The starting design is a 76-residue minibinder that lays its second and third helices against 6-carboxy-5,6,7,8-tetrahydropterin synthase from Candidatus Cloacimonadota. All structures and binding changes here are computed, not measured in a laboratory.

Target sequence: MYKLNVTSHFSAAHKLVGYNGPCRNIHGHNWKVRIGILCKNSDEIGLTIDFGIVKAELAKIMNKLDHTMLNELEYFNKTNPTSENISKFIYKEISKTLNNDNCCVADVEVWESEKSSITYFENA

Starting binder: RRWAELLALASRLSPEDRRHFRRILRDEFGYEYDEDGDGFDDGDDFVHSPKSIRFMRRIARVILEEAREERRRRQQ

The binder's I24, I59, V62 and I63 gather around the target's loop residue I26, whose backbone hydrogen-bonds to binder H20 and E66. Binder F29 and F55 cover a neighbouring strand surface around target A12 and A13. Salt bridges join binder K51, R58 and E66 to target D66, E72 and K15, respectively.

Each mutant is made from the best design so far, called the parent. Mutations are always in the binder.

## Mutant 1: H20F

Q: Is predicted binding gained or reduced with H20F?

A: Greatly reduced. In the parent, H20 on helix 2 hydrogen-bonds to the backbone of target I26. Phenylalanine keeps a ring but has no nitrogen to make that bond, which may be why the mutant cannot be placed reliably on the target.

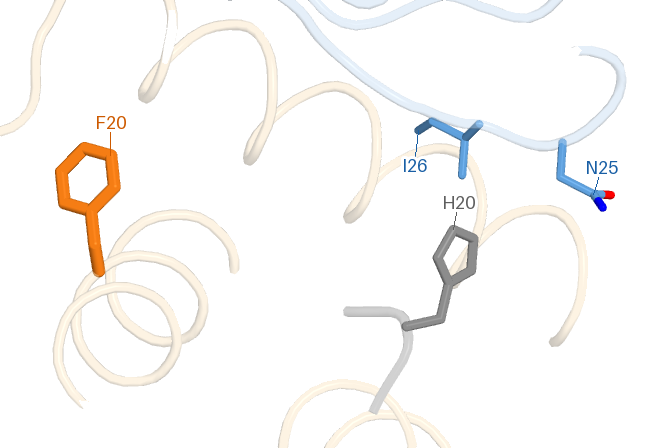
H20F overlaid on the parent's pose near target N25 and I26, with the old side chain gray, the new one orange and target residues blue. Here and below, any dashes link polar atoms that lie close in one sampled model; the discussion ignores those that don't recur across predictions.

## Mutant 2: I24V and F29Q

Q: Could you say whether I24V with F29Q is a favourable change?

A: No, it is predicted to be strongly unfavourable. On helix 2, the parent's I24 touches target I26, and its F29 covers target S11, A12, A13, G28 and H29. The mutant has no dependable docking. Polar glutamine may be a poor cover for that patch, though the shorter valine could contribute.

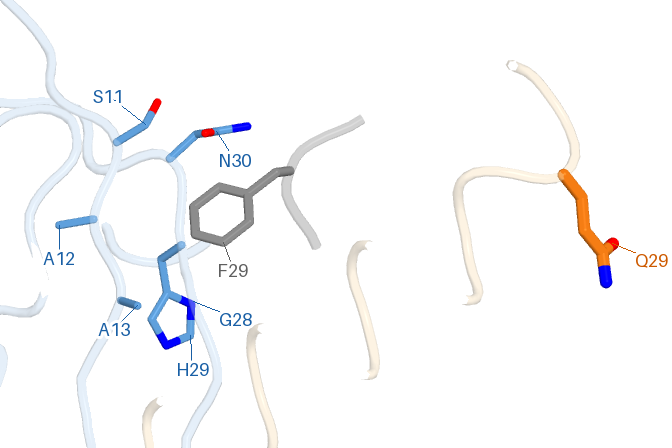
F29Q overlaid on the parent's pose, with target S11 to A13 and G28 to N30.

## Mutant 3: F29L and F55E

Q: How does binding shift, if at all, with F29L and F55E?

A: It shifts far downward in the prediction. The parent's F55, on helix 3, lies against target A12, A13, H67 and T68, sharing the alanines with binder F29. Removing both rings and adding a charge probably spoils this nonpolar packing, and no clear bound arrangement emerges.

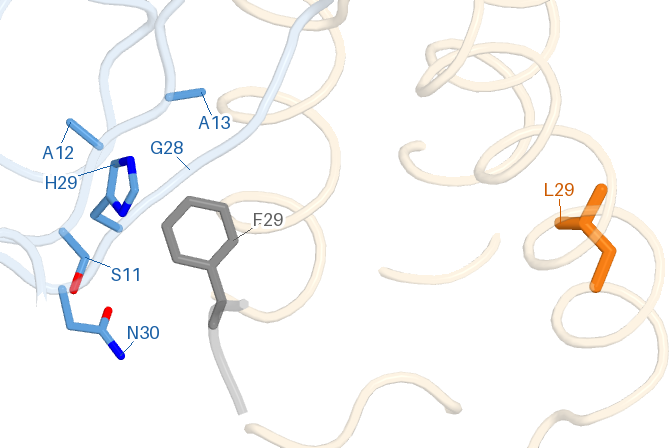
F29L superimposed on the parent's pose, with target S11 to A13 and G28 to N30.

## Mutant 4: F55E and E66Q

Q: Would the mutant with F55E and E66Q outcompete the parent?

A: No, it is expected to lose badly, and its placement is uncertain. F55E puts a carboxylate where a ring meets the target's alanines, while E66Q removes the charge paired with target K15. Either could be costly.

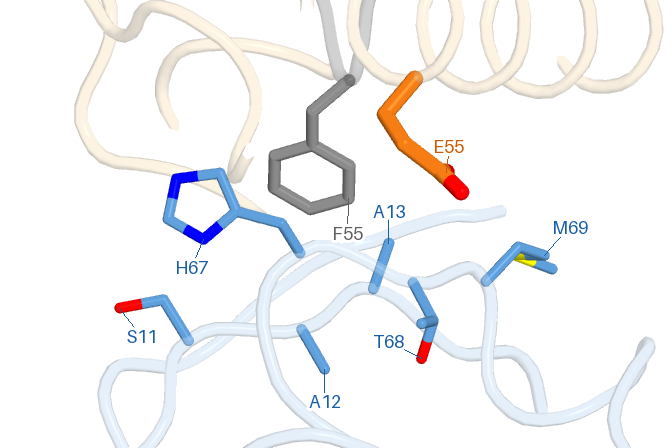
F55E laid onto the parent's pose, with target S11 to A13 and H67 to M69.

## Mutant 5: L25I

Q: Is binding gained or reduced with L25I?

A: Neither; predicted binding is about the same. This helix 2 position makes no lasting target contact with either side chain, and the swap preserves size and nonpolar character. The parent keeps L25.

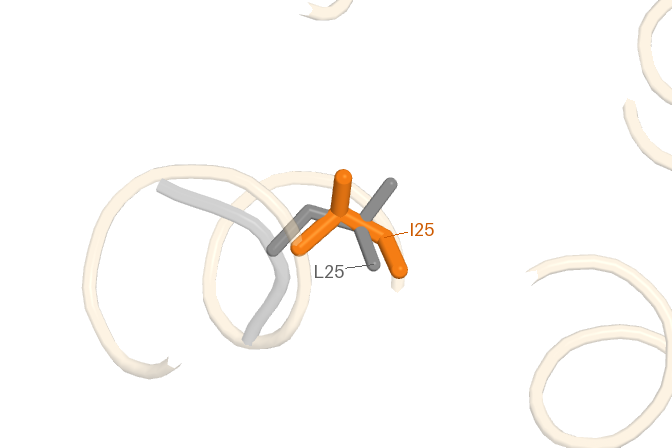
L25I, with no target residue near enough to draw.

## Mutant 6: I63T and E66R

Q: Is I63T with E66R favourable for binding?

A: No, the pair is computed to be very unfavourable. On helix 3, the parent's I63 rests against target I26 and its E66 pairs with target K15. Threonine offers less nonpolar surface and arginine could repel the lysine, but without a trustworthy bound structure both explanations are tentative.

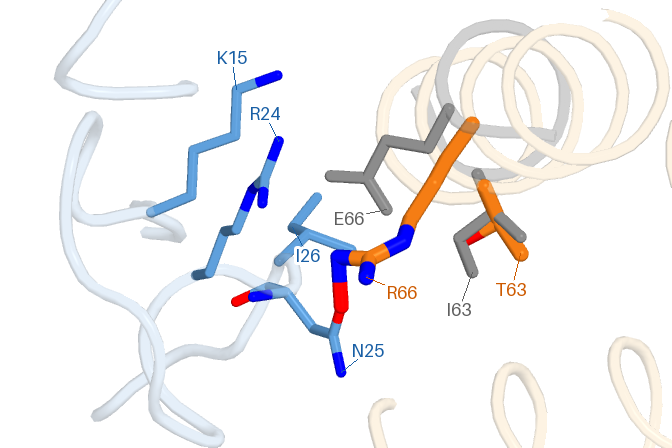
E66R and I63T beside target K15, R24, N25 and I26.

## Mutant 7: I24V

Q: How does binding shift with I24V alone?

A: It doesn't shift appreciably in the prediction, so I24 stays. Isoleucine sits against target I26, whereas valine, a carbon shorter, only grazes target I26 and H27. This tolerance points to F29Q as the likelier cause of the loss in mutant 2.

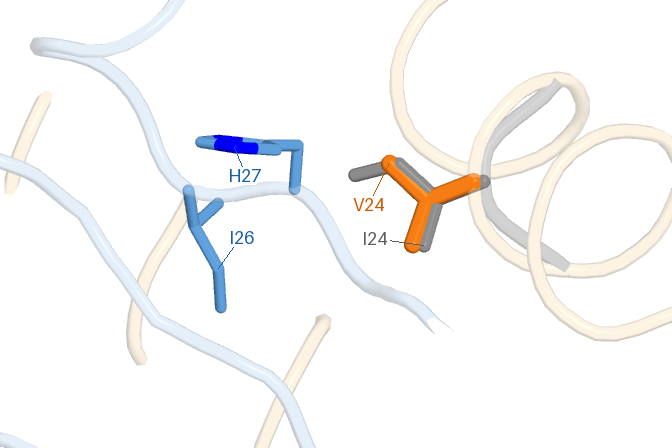
I24V beside target I26 and H27.

## Mutant 8: F55Y

Q: Would the F55Y mutant outcompete the parent?

A: No, it is predicted to lose by a wide margin. Tyrosine adds only a hydroxyl to the ring that meets target A12, A13, H67 and T68, yet the binder no longer docks convincingly. The site may lack room for that group, or a partner to satisfy it.

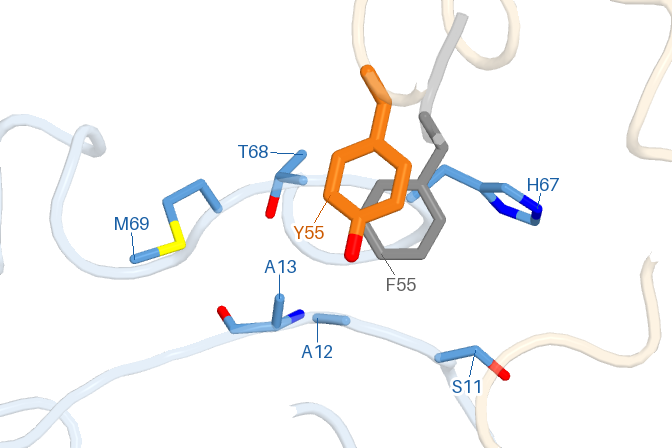
F55Y beside target S11 to A13 and H67 to M69.

## Mutant 9: E66D

Q: Is predicted binding gained or reduced with E66D?

A: Gained, and E66D is carried forward. The glutamate forms a salt bridge with target K15, touches target N25 and I26, and hydrogen-bonds to the latter's backbone. Aspartate keeps only the salt bridge. A shorter acid may let the target loop settle better against the binder, though the lost contacts do not themselves explain a gain.

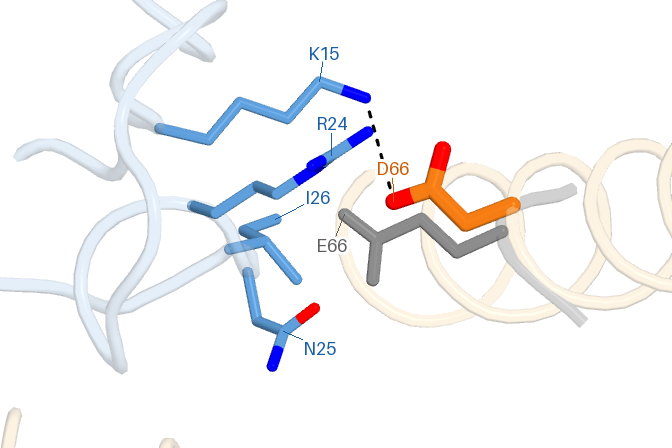
E66D beside target K15, R24, N25 and I26.

## Mutant 10: E28L and V62L

Q: Could you say whether E28L with V62L favours binding?

A: No, it is modelled as unfavourable. Binder E28, on helix 2, touches target H27 and hydrogen-bonds to the backbone of target G28. Leucine cannot make that bond and lies against target S11, A12, G28 and H29, while binder F29 leaves target S11 to A13 and reaches H67. Binder position 62 still meets target I26 and M69. Despite new contacts elsewhere, the displaced ring may be costly, but neither mutation can be singled out.

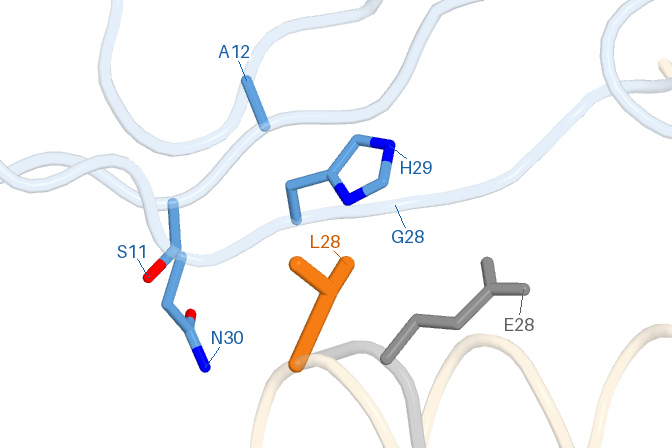
E28L with the parent laid onto the mutant's pose, near target S11, A12 and G28 to N30.

## Mutant 11: H20N and I24T

Q: How does binding shift, if at all, with H20N and I24T?

A: Predicted binding shifts sharply downward. The parent's H20 touches and hydrogen-bonds to target I26, and its I24 meets target I26 and H27. Neither replacement holds a stable target contact, suggesting that these small polar residues loosen helix 2's hold on the loop.

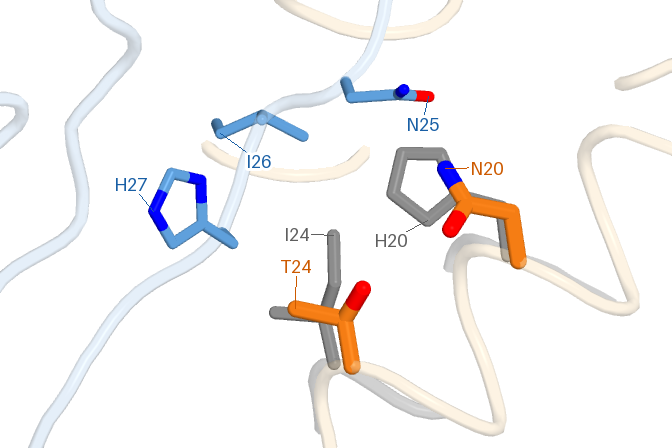
H20N and I24T beside target N25, I26 and H27.

## Mutant 12: E28Q and R58I

Q: Would the mutant with E28Q and R58I outcompete the parent?

A: Yes, by prediction it plausibly would, and it becomes the parent. Binder Q28 keeps the contact with target H27 and the backbone hydrogen bond to target G28, and now also nestles against that glycine. Binder I58 only brushes target H67 and M69, giving up the salt bridge to target E72. Binder R61 takes over that bridge, although binder E65 also comes near the same acid. Preserving these polar links may help, but the gain belongs to the pair.

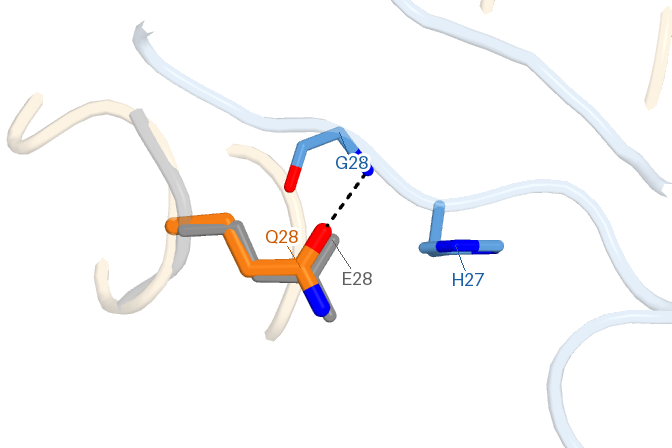
E28Q beside target H27 and G28.

## Mutant 13: V62L

Q: Is binding gained or reduced with V62L alone?

A: Computed binding is much reduced. The parent's V62, on helix 3, fits against target I26 and M69, and the mutant finds no reliable placement. The longer leucine may crowd this spot. Mutant 10 accommodates it at a smaller cost, but in a different sequence with a rearranged interface.

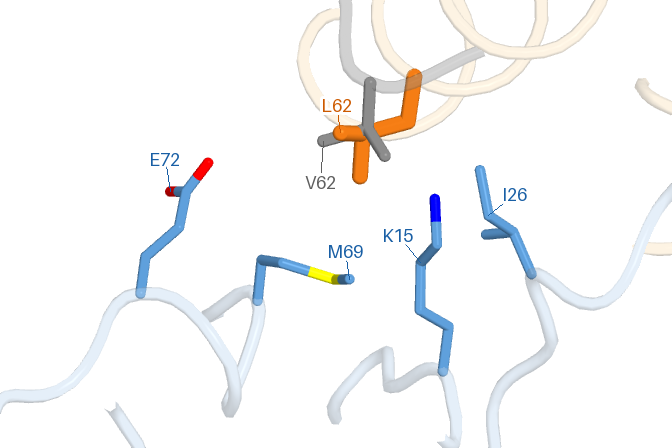
V62L beside target K15, I26, M69 and E72.

## Mutant 14: I24T

Q: Is I24T on its own a favourable change?

A: No, it is predicted to be highly unfavourable, leaving the docking uncertain. The parent's I24 lies against target I26 and H27. Threonine is about the size of valine, which an earlier parent tolerates, so its polar hydroxyl is the likelier problem.

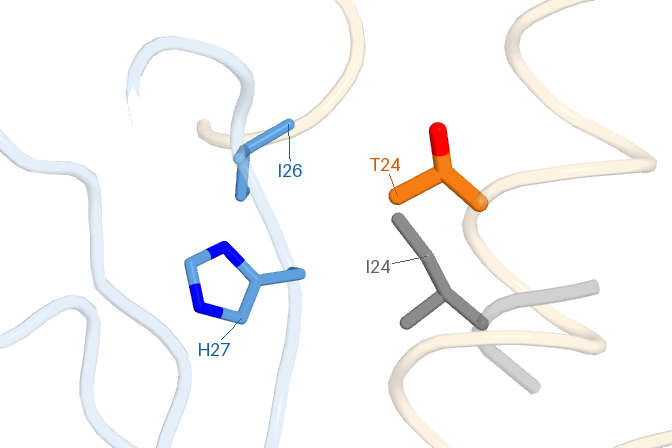
I24T overlaid on the parent's pose, with target I26 and H27.

## Mutant 15: Q28N and K51R

Q: Which way does binding shift, if at all, with Q28N and K51R?

A: Steeply downward, as modelled. Binder N28 trades the hydrogen bond to target G28 for bonds to target S11 and N30. On helix 3, R51 bonds to the backbone of target D66, losing lysine's salt bridge there and its contact with target H67. Binder F29 slips off target G28 and H29, and binder F55 off target A12. Both swaps conserve chemistry, so side-chain length and shape probably matter at one position or both.

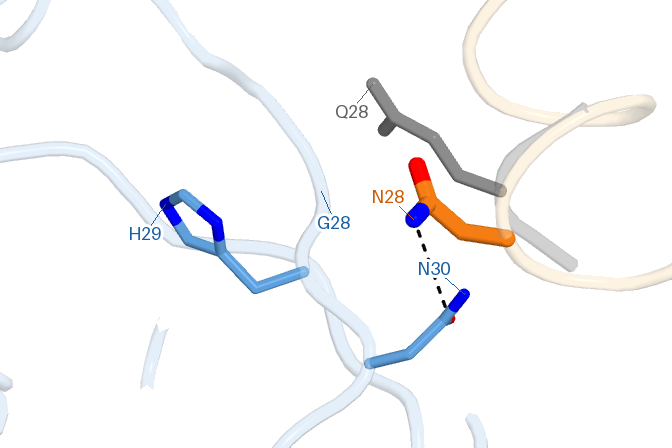
Q28N with the parent laid onto the mutant's pose, near target G28, H29 and N30.

## Mutant 16: E32G

Q: Would the E32G mutant outcompete the parent?

A: Plausibly not; they are predicted to be evenly matched, and E32 stays. Neither residue at this binder loop position engages the target consistently, which may be why losing the charge matters little.

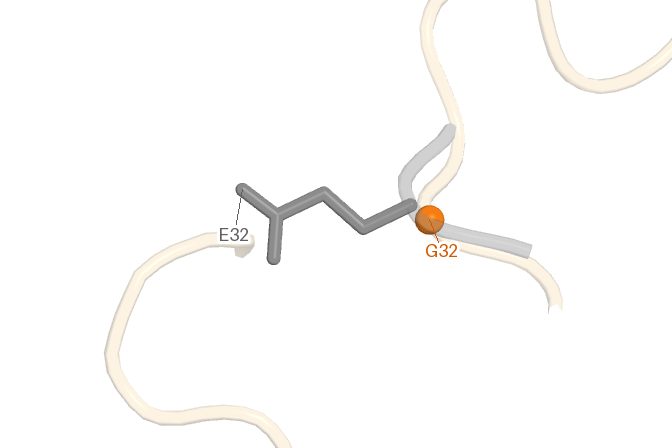
E32G, with no target residue close enough to show.

## Mutant 17: R22A

Q: Is predicted binding gained or reduced with R22A?

A: Reduced. Neither arginine nor alanine at this helix 2 position keeps in touch with the target, so the contacts do not explain the result. An effect on the binder's own fold or overall charge is possible.

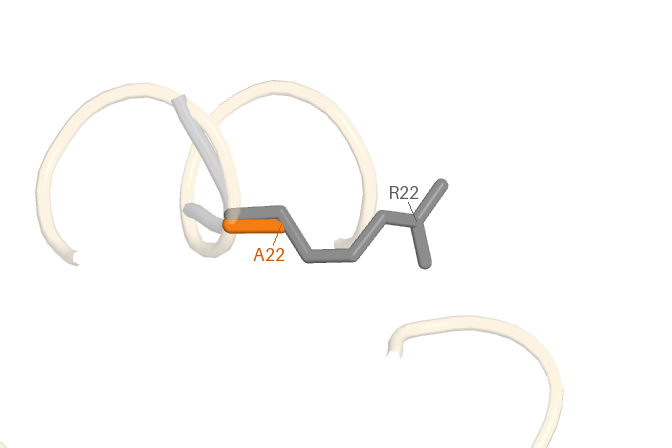
R22A, with no target residue within drawing range.

## Mutant 18: F55W

Q: Could you say whether F55W is favourable for binding?

A: No, it is expected to be severely unfavourable. The parent's F55 fits against target A12, A13, H67 and T68, whereas tryptophan yields no credible bound arrangement. As with tyrosine, a larger aromatic bearing a polar group seems not to suit the site.

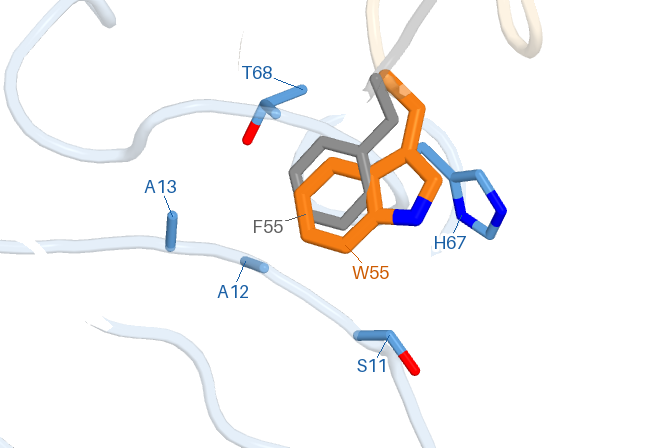
F55W beside target S11 to A13, H67 and T68.

## Mutant 19: I24T and E65R

Q: How does binding shift with I24T and E65R?

A: It shifts far downward in the prediction. Binder T24 loses hold of target I26 and H27. On helix 3, R65 turns a like-charge approach to target E72 into a salt bridge, but it nears the positive target K15, and binder R61 loses its own bridge. Given mutant 14, I24T could account for the drop; the effect of E65R alone is unknown.

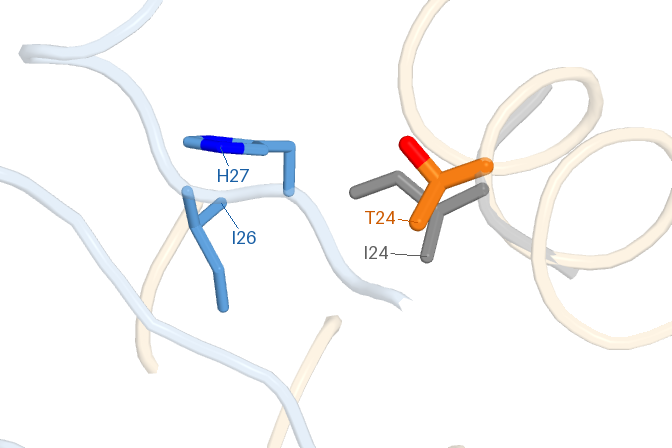
I24T beside target I26 and H27.

## What this target wants

The best design overall is mutant 12, which carries E28Q, R58I and E66D and is predicted to bind better than the start.

Final binder: RRWAELLALASRLSPEDRRHFRRILRDQFGYEYDEDGDGFDDGDDFVHSPKSIRFMRIIARVILEDAREERRRRQQ

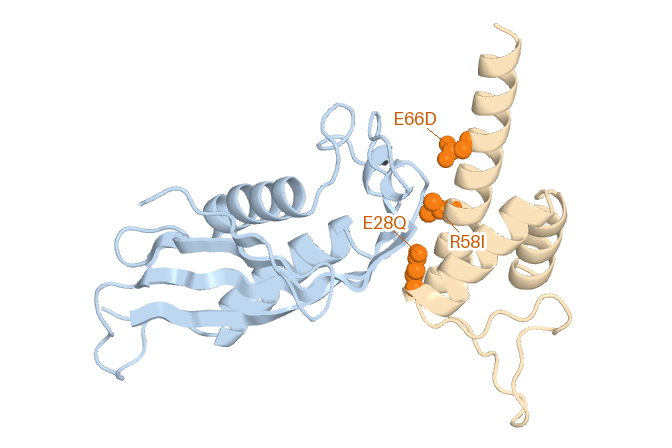
The whole final complex, with the target pale blue, the binder pale orange and side chains that differ from the start as orange spheres.

The predictions favour a nonpolar cradle for target I26, built from binder I24, I59, V62 and I63, with binder H20 hydrogen-bonding to the target backbone. Position 24 tolerates valine but not threonine, and position 62 prefers valine to leucine. Over the strand surface around target A12, they favour phenylalanine at binder positions 29 and 55. Even tyrosine and tryptophan fare badly at 55, while the evidence at 29 comes only from paired mutations.

Around this core, the favoured design has binder Q28 reaching the backbone of target G28, a short acid at binder position 66 facing target K15, and binder K51 and R61 pairing with target D66 and E72. The predictions argue against adding bulk or polarity to the core, removing the side chains that bond to the target's backbone, or assuming that a residue without target contacts, such as binder R22, is free to change.